Design review of a minibinder for Faecalibacterium O-acetyl-ADP-ribose deacetylase

The starting design is a 68-residue minibinder with two helices and a strand, set against O-acetyl-ADP-ribose deacetylase from Faecalibacterium, possibly just one domain of it. All structures and binding outcomes here are computed predictions, not measurements.

Starting design: MSERTERIAREFAAALERLADIMLEILARRGRPLHIDIVEPPEDDDEAAVYLAERHRRAVERLRRRLR

Target: MPFLMIRNDITKVAADAIVNPANRNLLQGSGTSRAIYQAAGEQELTASCEAIGRCDLGRAVCTPAFGLPVKYIFHAVCPAWHGGGFGEAEQLAGAYHSALELAAEYHCESVAFPLLSSGNYG

A model of the two together, with the target as the first chain:
């Protein structure tokens, strides 16, 4: 199974789904999250996330992608990184796991992930 | 800062190894192929960002070999 690491804007990649680095309240964040919301349609995505409500750390939930060129957005909730000694790797792996389970459930042939835990965690 | 950057790279590599295990389990249960892209933001001139991108590329290549 190919894993590729590509340098691109995640809102422009071709895939069946992309992953949004989400928070537990499923509210628009900064950086990658802001870009995803802006590209998808802030009003539509916000309403869809509000309907879901919350998602626990290490889990993911699915919404439509609205204006993005993909079928789904998987909102994966990842831990804030505090030096690696507080279970962050396990929670990060859980977020990956939950998103991949969604990919299987929604019959995706491809999924694009941002670098989870790389942006606002330092 | 270099220590923080190196720690991030190590933890990412560890997470990718766990991702490979999870992916093999999912594929074994469902039998459908899945393509995964790990997307990094456009390159900038920050030496730490360049180092992290290189470390991430190496980790991804190791995973590709493991999953063949």
């Amino acid at each position: 199974m190919p894993f590729l690491m590509i340098r691109n804007d995640i809102t422009k990649v071709a895939a069946d789904a992309i992953v949004n680095p989400a928070n537990r309240n499923l509210l628009q964040g900064s950086g990658t999250s802001r870009a995803i919301y802006q590209a998808a349609g802030e009003q539509e995505l916000t309403a869809s996330c509000e309907a879901i409500g919350r998602c626990d750390l290490g889990r993911a939930v699915c919404t439509p992608a609205f204006g993005l060129p993909v079928k789904y957005i998987f909102h994966a909730v990842c831990p804030a990184w505090h030096g690696g000694g507080f279970g962050e790797a396990e929670q990060l792996a859980g977020a990956y796991h939950s998103a991949l389970e969604l990919a299987a459930e929604y019959h995706c042939e491809s999924v694009a992930f941002p670098l989870l835990s790389s942006g606002n965690y330092g | 800062m270099s220590e923080r950057t190196e720690r991030i790279a190590r933890e990412f590599a560890a997470a990718l190894e766990r991702l490979a295990d999870i992916m093999l389990e999912i594929l074994a249960r469902r039998g459908r192929p899945l393509h995964i892209d790990i997307v990094e933001p456009p390159e900038d001139d920050d030496e730490a960002a360049v180092y992290l991108a290189e470390r991430h590329r190496r980790a991804v290549e190791r995973l590709r070999r493991r999953l063949r």

The binder's strand, His35 to Glu40, runs between two target strands, hydrogen-bonding to the backbone of Pro2 to Asn8 on one side and Glu109 to Leu115 on the other. Its first helix lies along the target helix bearing Tyr96, His97 and Leu100, and its second covers the target's Phe3 and Met5. Each variant swaps binder residues in the reference, the best design so far.

As a variant of the reference, Arg7His + Asp37Gly + Ile38Asn is a weaker predicted binder. It cannot be placed reliably on the target. Binder residues 37 and 38 originally pair with opposite target strands, so a flexible glycine and a polar asparagine may undermine that pairing, though the swaps are not separated.

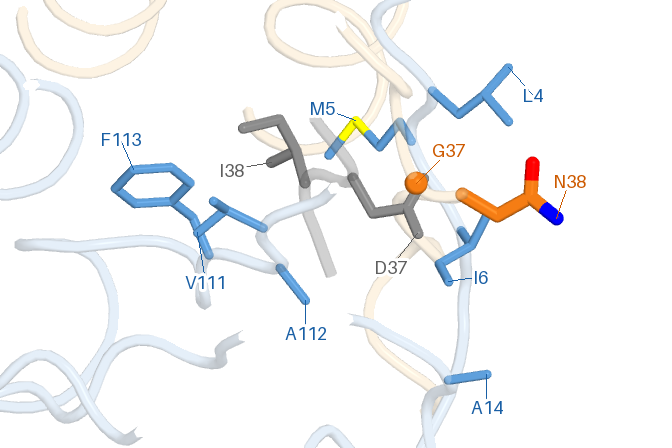
Asp37Gly and Ile38Asn laid onto the earlier pose near target Met5, Ile6 and Phe113, with old side chains gray, new ones orange and target residues blue. Only one of the repeated predictions is pictured each time, with dashes for its possible hydrogen bonds; the text counts only contacts that most of the models share.

For Ile36Glu + Ile38Glu + Glu40Gln, the predicted binding outlook is likely negative. Again no dependable pose emerges. The isoleucines sit against the target's Phe3, Met5, Leu100 and Phe113, where burying charge is probably costly, and glutamine cannot keep Glu40's salt bridge to target Arg7.

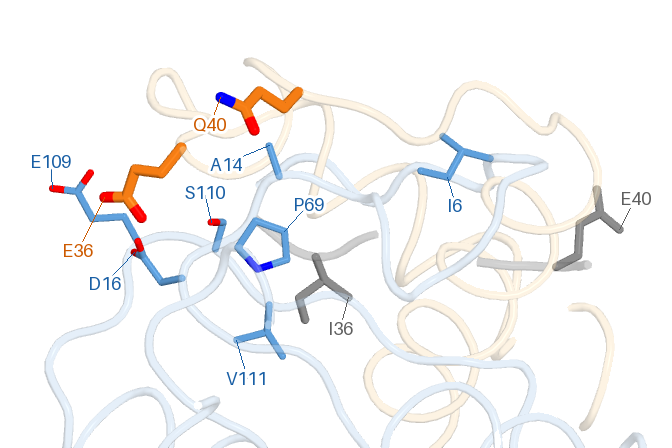
Ile36Glu and Glu40Gln laid onto the earlier pose, with target Ile6, Glu109, Ser110 and Val111.

Predicted binding after Ile22Arg + Leu34Ile + Asp37Thr is far better than that of the reference. Arg22 keeps the contact with target His97, reaches Leu100 and forms a salt bridge with Glu101. Ile34 trades target Glu109 for Ala104. Thr37 preserves the backbone pairing while removing a charge beside target Ile6, and its branched shape suits a strand. Any of these could contribute, and all are carried forward.

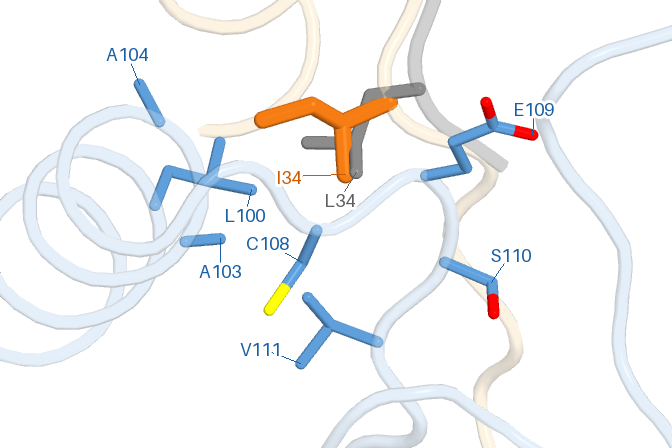
Leu34Ile near target Ala103, Ala104 and Ser110.

In silico, the affinity of Arg7Lys + Arg18Gln is on par with the reference. Lys7 gives up a hydrogen bond to the backbone of target Gly85 and only grazes Gly87, while Gln18 keeps target Ala93 but loses Glu90. Those lost contacts appear dispensable, and the reference stands.

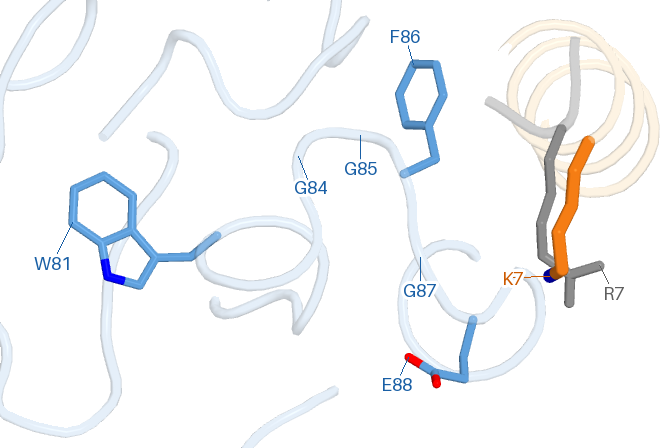
Arg7Lys beside the target's Gly84, Gly85 and Gly87.

Pro42Thr is predicted to bind about as well as the reference. Threonine rests more fully against the target's Arg7 and Asn8 than proline does, but the extra contact from this loop brings no evident benefit, and Pro42 stays.

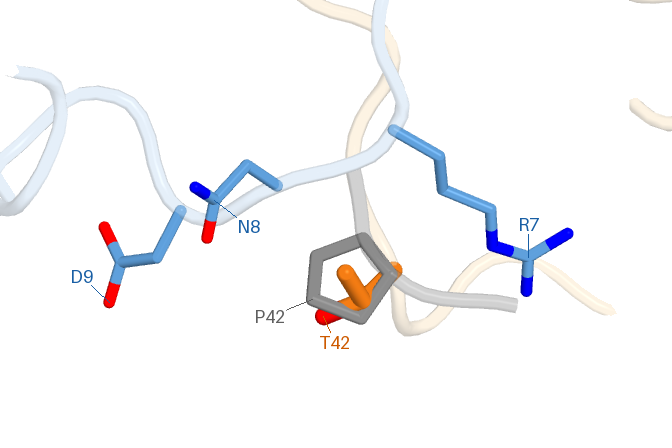
Pro42Thr beside target Arg7, Asn8 and Asp9.

The predicted outlook for Arg18Tyr + Ile34Ala + Leu52Tyr is strongly negative. The complex has no trustworthy pose. Alanine may leave a gap where Ile34 meets target Ala103 and Ala104, or the tyrosines may fit poorly near target Ala93 and Tyr121. The cause cannot be assigned.

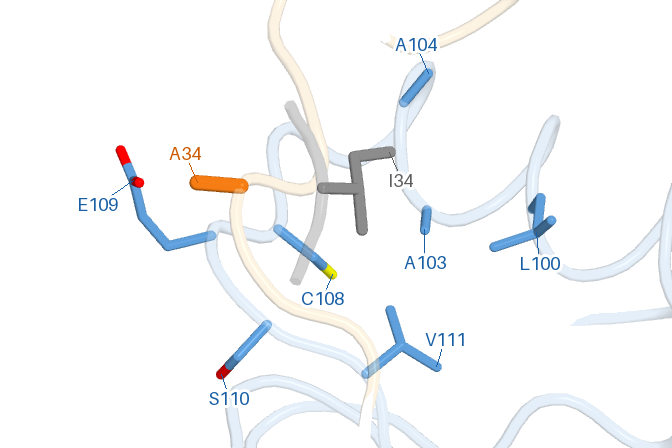
Ile34Ala with target Leu100, Ala103, Ala104 and Ser110.

Modelled binding after Ile36Val is better than that of the reference. Valine keeps the backbone bonds to target Pro2 and Leu4 and the contacts with Phe3 and Phe113, but no longer touches Leu100. Elsewhere, binder Arg4 gains a hydrogen bond to the backbone of target Trp81. A smaller branched side chain may let the binder settle more comfortably, and Val36 joins the reference.

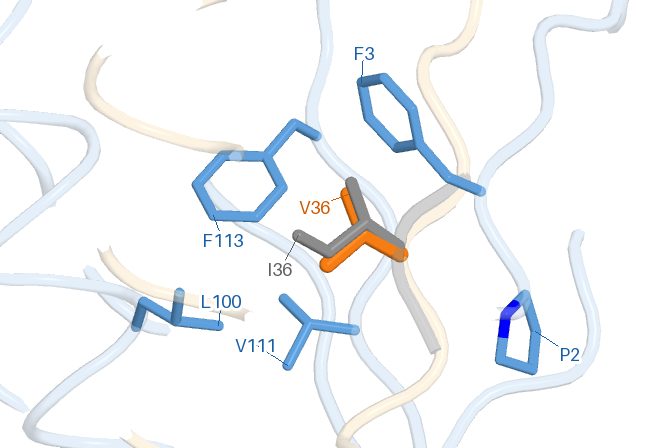
Ile36Val among target Phe3, Leu100 and Phe113.

In silico, affinity declines with Arg7Tyr + Ile34Trp + Glu40Leu. Tyr7 leaves the target's Gly83 and Gly84 for Trp81 and Glu88, and the bulky Trp34 trades target Ser110 for Glu109. Leu40 keeps the backbone pairing but loses the salt bridge to target Arg7, which binder Asp44 picks up. That substitute may be inadequate, or the aromatics may be at fault. None is kept.

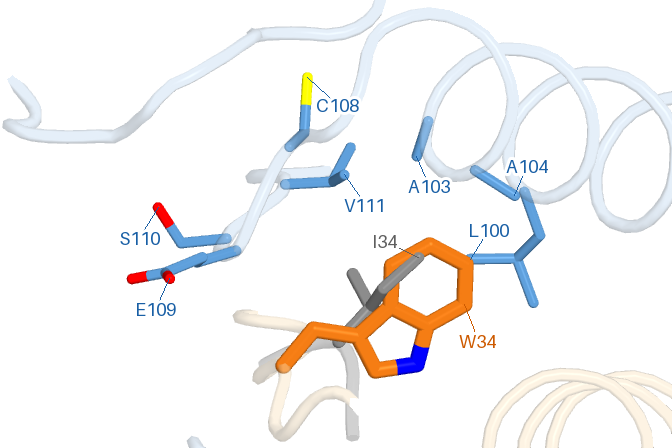
Ile34Trp near target Leu100, Ala104 and Glu109.

Phe12Gln + Val39Ile + Arg64Ser is a far stronger predicted binder than the reference. Gln12 stays against target Leu92 and exchanges Leu115 for Trp81. Ile39 adds side-chain contact with target Ala112 and Phe113, though its backbone bond to Leu115 goes. Ser64 still touches target Phe3, without arginine's hydrogen bond. Fuller nonpolar packing at 39 is a plausible but unisolated explanation, and the whole set is adopted.

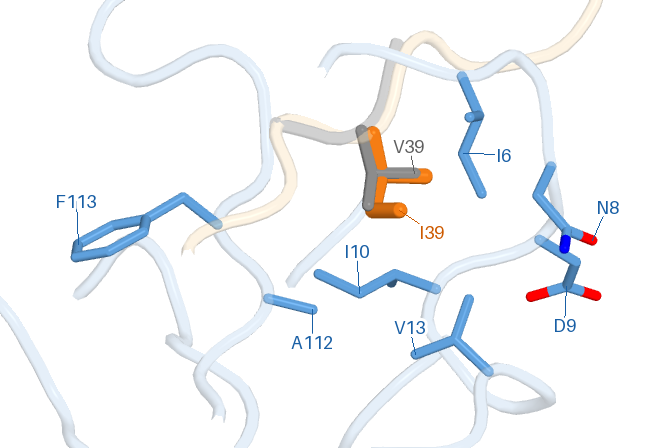
Val39Ile among target Ile6, Ile10, Val13, Ala112 and Phe113.

For Gln12Leu + Glu40Tyr, the computed outlook is sharply negative. Leu12 moves from target Trp81 and Leu92 to Leu116. Tyr40 adds contact with target Ile6 but forfeits the salt bridge to Arg7. The lost charge pair is a suspect, although either swap could be responsible.

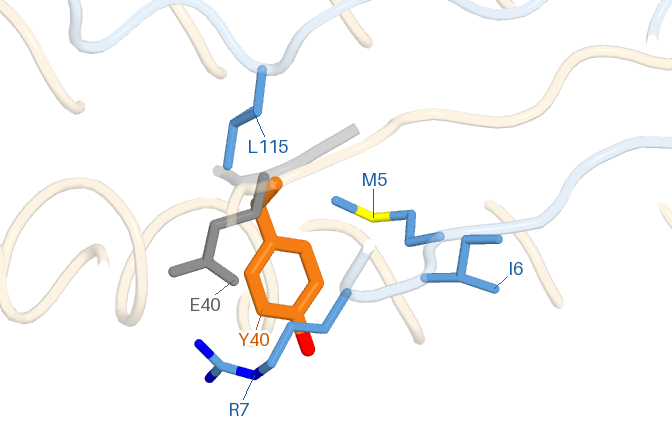
Glu40Tyr with target Met5, Ile6, Arg7 and Leu115.

Predicted binding after Leu16Phe is far worse than that of the reference. Leucine nestles against target Tyr96, whereas the larger ring hardly reaches it. The start of the binder's first helix also loses the target's Gly83 and Gly84, suggesting that the extra bulk shifts the helix.

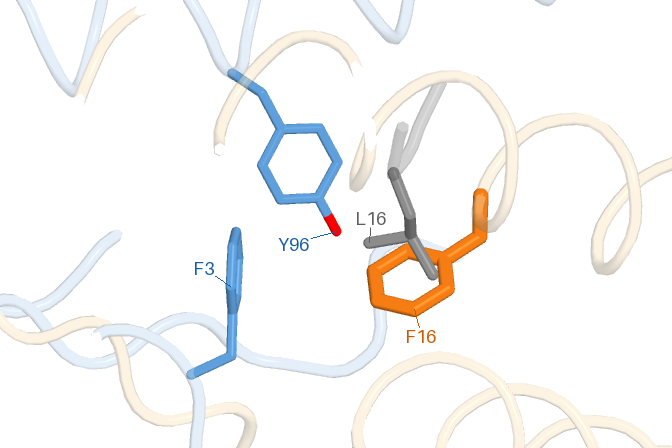
Leu16Phe near target Phe3 and Tyr96.

In silico, affinity falls steeply with Met23Thr. Methionine's long, flexible side chain lies against target Phe3, while threonine only brushes Pro2, Phe3 and Leu100. Binder Ser64 also loses Phe3, and binder Arg32 its salt bridge to target Glu109. A short, polar residue probably leaves this hydrophobic patch underfilled.

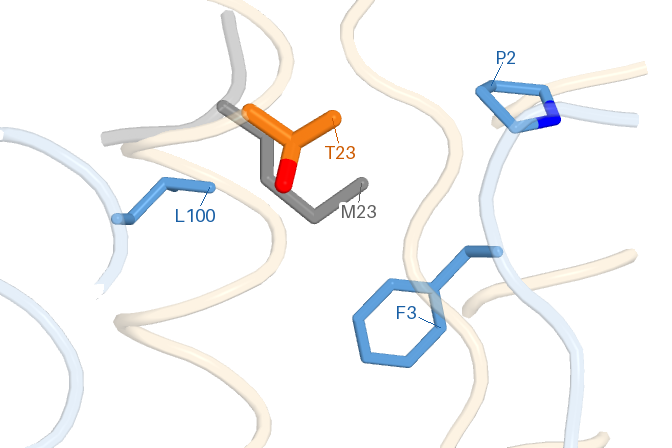
Met23Thr near target Pro2, Phe3 and Leu100.

As a variant of the reference, Leu16Phe + Leu67Val is a much weaker predicted binder. Phe16 has no consistent target contact, and Val67 withdraws from target Phe3 to skim Pro2. Since Leu16Phe does comparable harm alone, this says little about valine itself.

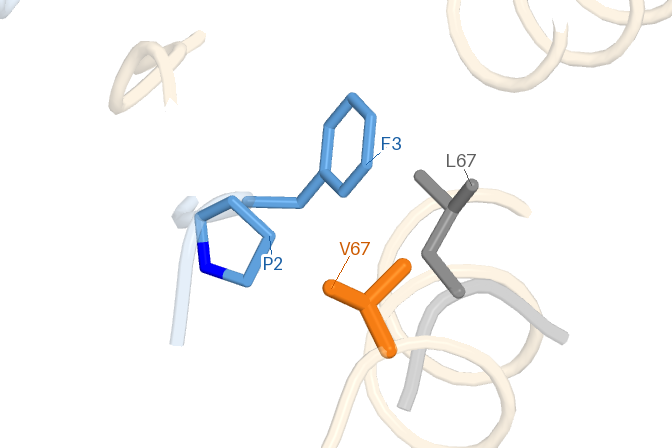
Leu67Val near target Pro2 and Phe3.

The predicted outlook for Arg7Gly + Pro41Asn is likely positive. Gly7 gives up target Gly84 and only grazes Trp81, and Asn41, like the proline, makes just glancing contact. Elsewhere, binder Gln12 gains a hydrogen bond to the backbone of target Leu116, and binder Ile38 reaches Leu115. The swaps' own contacts do not explain the gain, which may come from a small repositioning. Both enter the reference.

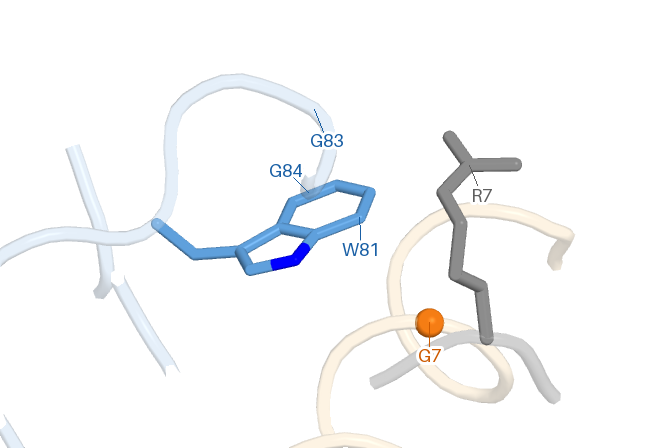
Arg7Gly near target Trp81, Gly83 and Gly84.

Modelled binding after Glu40Tyr alone is far worse than that of the reference. Tyrosine retains the backbone bonds and adds contact with target Ile6 and Leu115, but the salt bridge to target Arg7 disappears. With the swap isolated, extra packing appears to be a poor substitute for the charge pair.

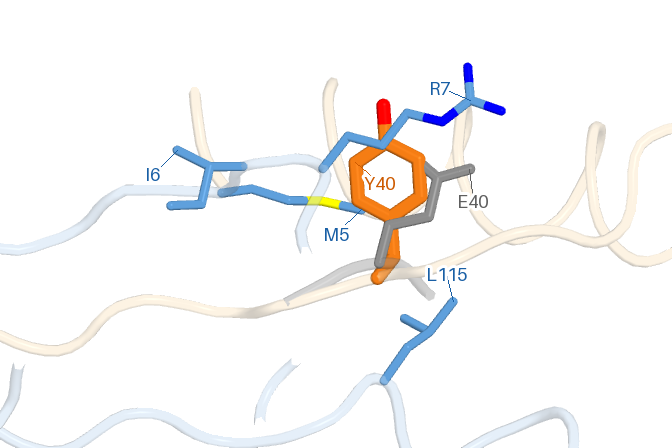
Glu40Tyr beside target Met5, Ile6, Arg7 and Leu115.

In silico, Arg22Glu + Ile38Leu has an affinity level with the reference. Arg22 by now touches only target His97, and glutamate keeps that contact and adds a hydrogen bond. Leu38 reproduces isoleucine's contacts with target Phe3, Met5, Phe113 and Leu115. Neither a positive charge at 22 nor isoleucine's exact shape at 38 seems essential, and the reference is unchanged.

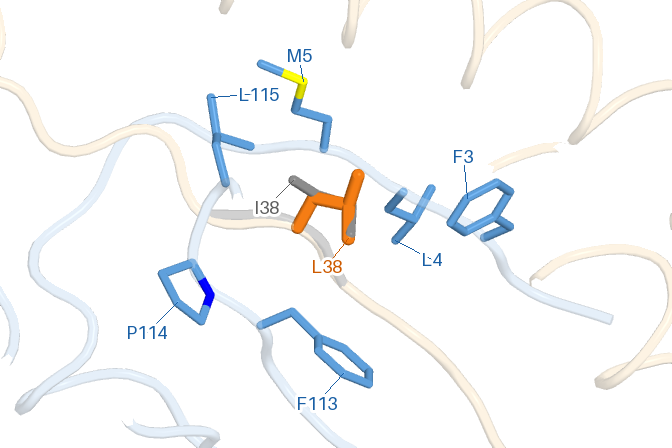
Ile38Leu among target Phe3, Met5, Phe113 and Leu115.

The best design overall is the Arg7Gly + Pro41Asn variant, which also carries Phe12Gln, Ile22Arg, Leu34Ile, Ile36Val, Asp37Thr, Val39Ile and Arg64Ser. It has a confidently modelled interface and is predicted to bind far better than the start.

Final design: MSERTEGIAREQAAALERLADRMLEILARRGRPIHVTIIENPEDDDEAAVYLAERHRRAVERLSRRLR

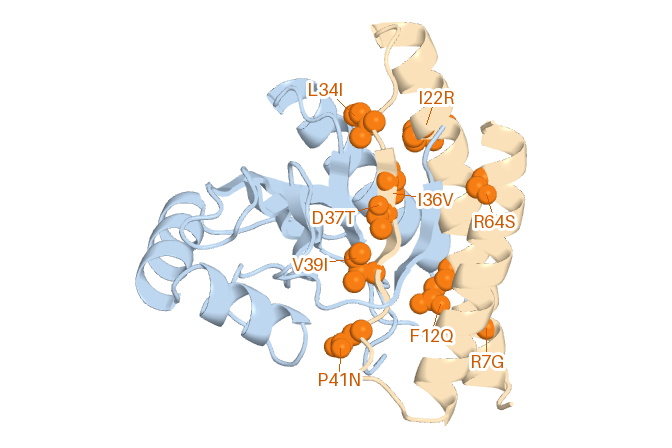
The whole final complex, with the target pale blue, the binder pale orange and side chains that differ from the start as orange spheres.

The predictions favor a binder whose strand, residues 35 to 40, pairs with both target strands. Along it they prefer valine at 36, isoleucine or leucine at 38 and, on evidence from combined swaps, threonine at 37 and isoleucine at 39. Glutamate belongs at 40, opposite target Arg7, since every variant replacing it fares worse. On the first helix they favor leucine at 16 against target Tyr96 and methionine at 23 against target Phe3, with glutamine at 12 and a nearby medium-sized aliphatic at loop position 34 less firmly supported. Binder positions 18, 22 and 42 accept some polar substitutions, and position 7 needs no long side chain. The clearest things to avoid are phenylalanine at 16, threonine at 23 and tyrosine at 40. Combined swaps also caution against glycine at 37, polar or charged residues at 36 and 38, and very small or very bulky residues at 34.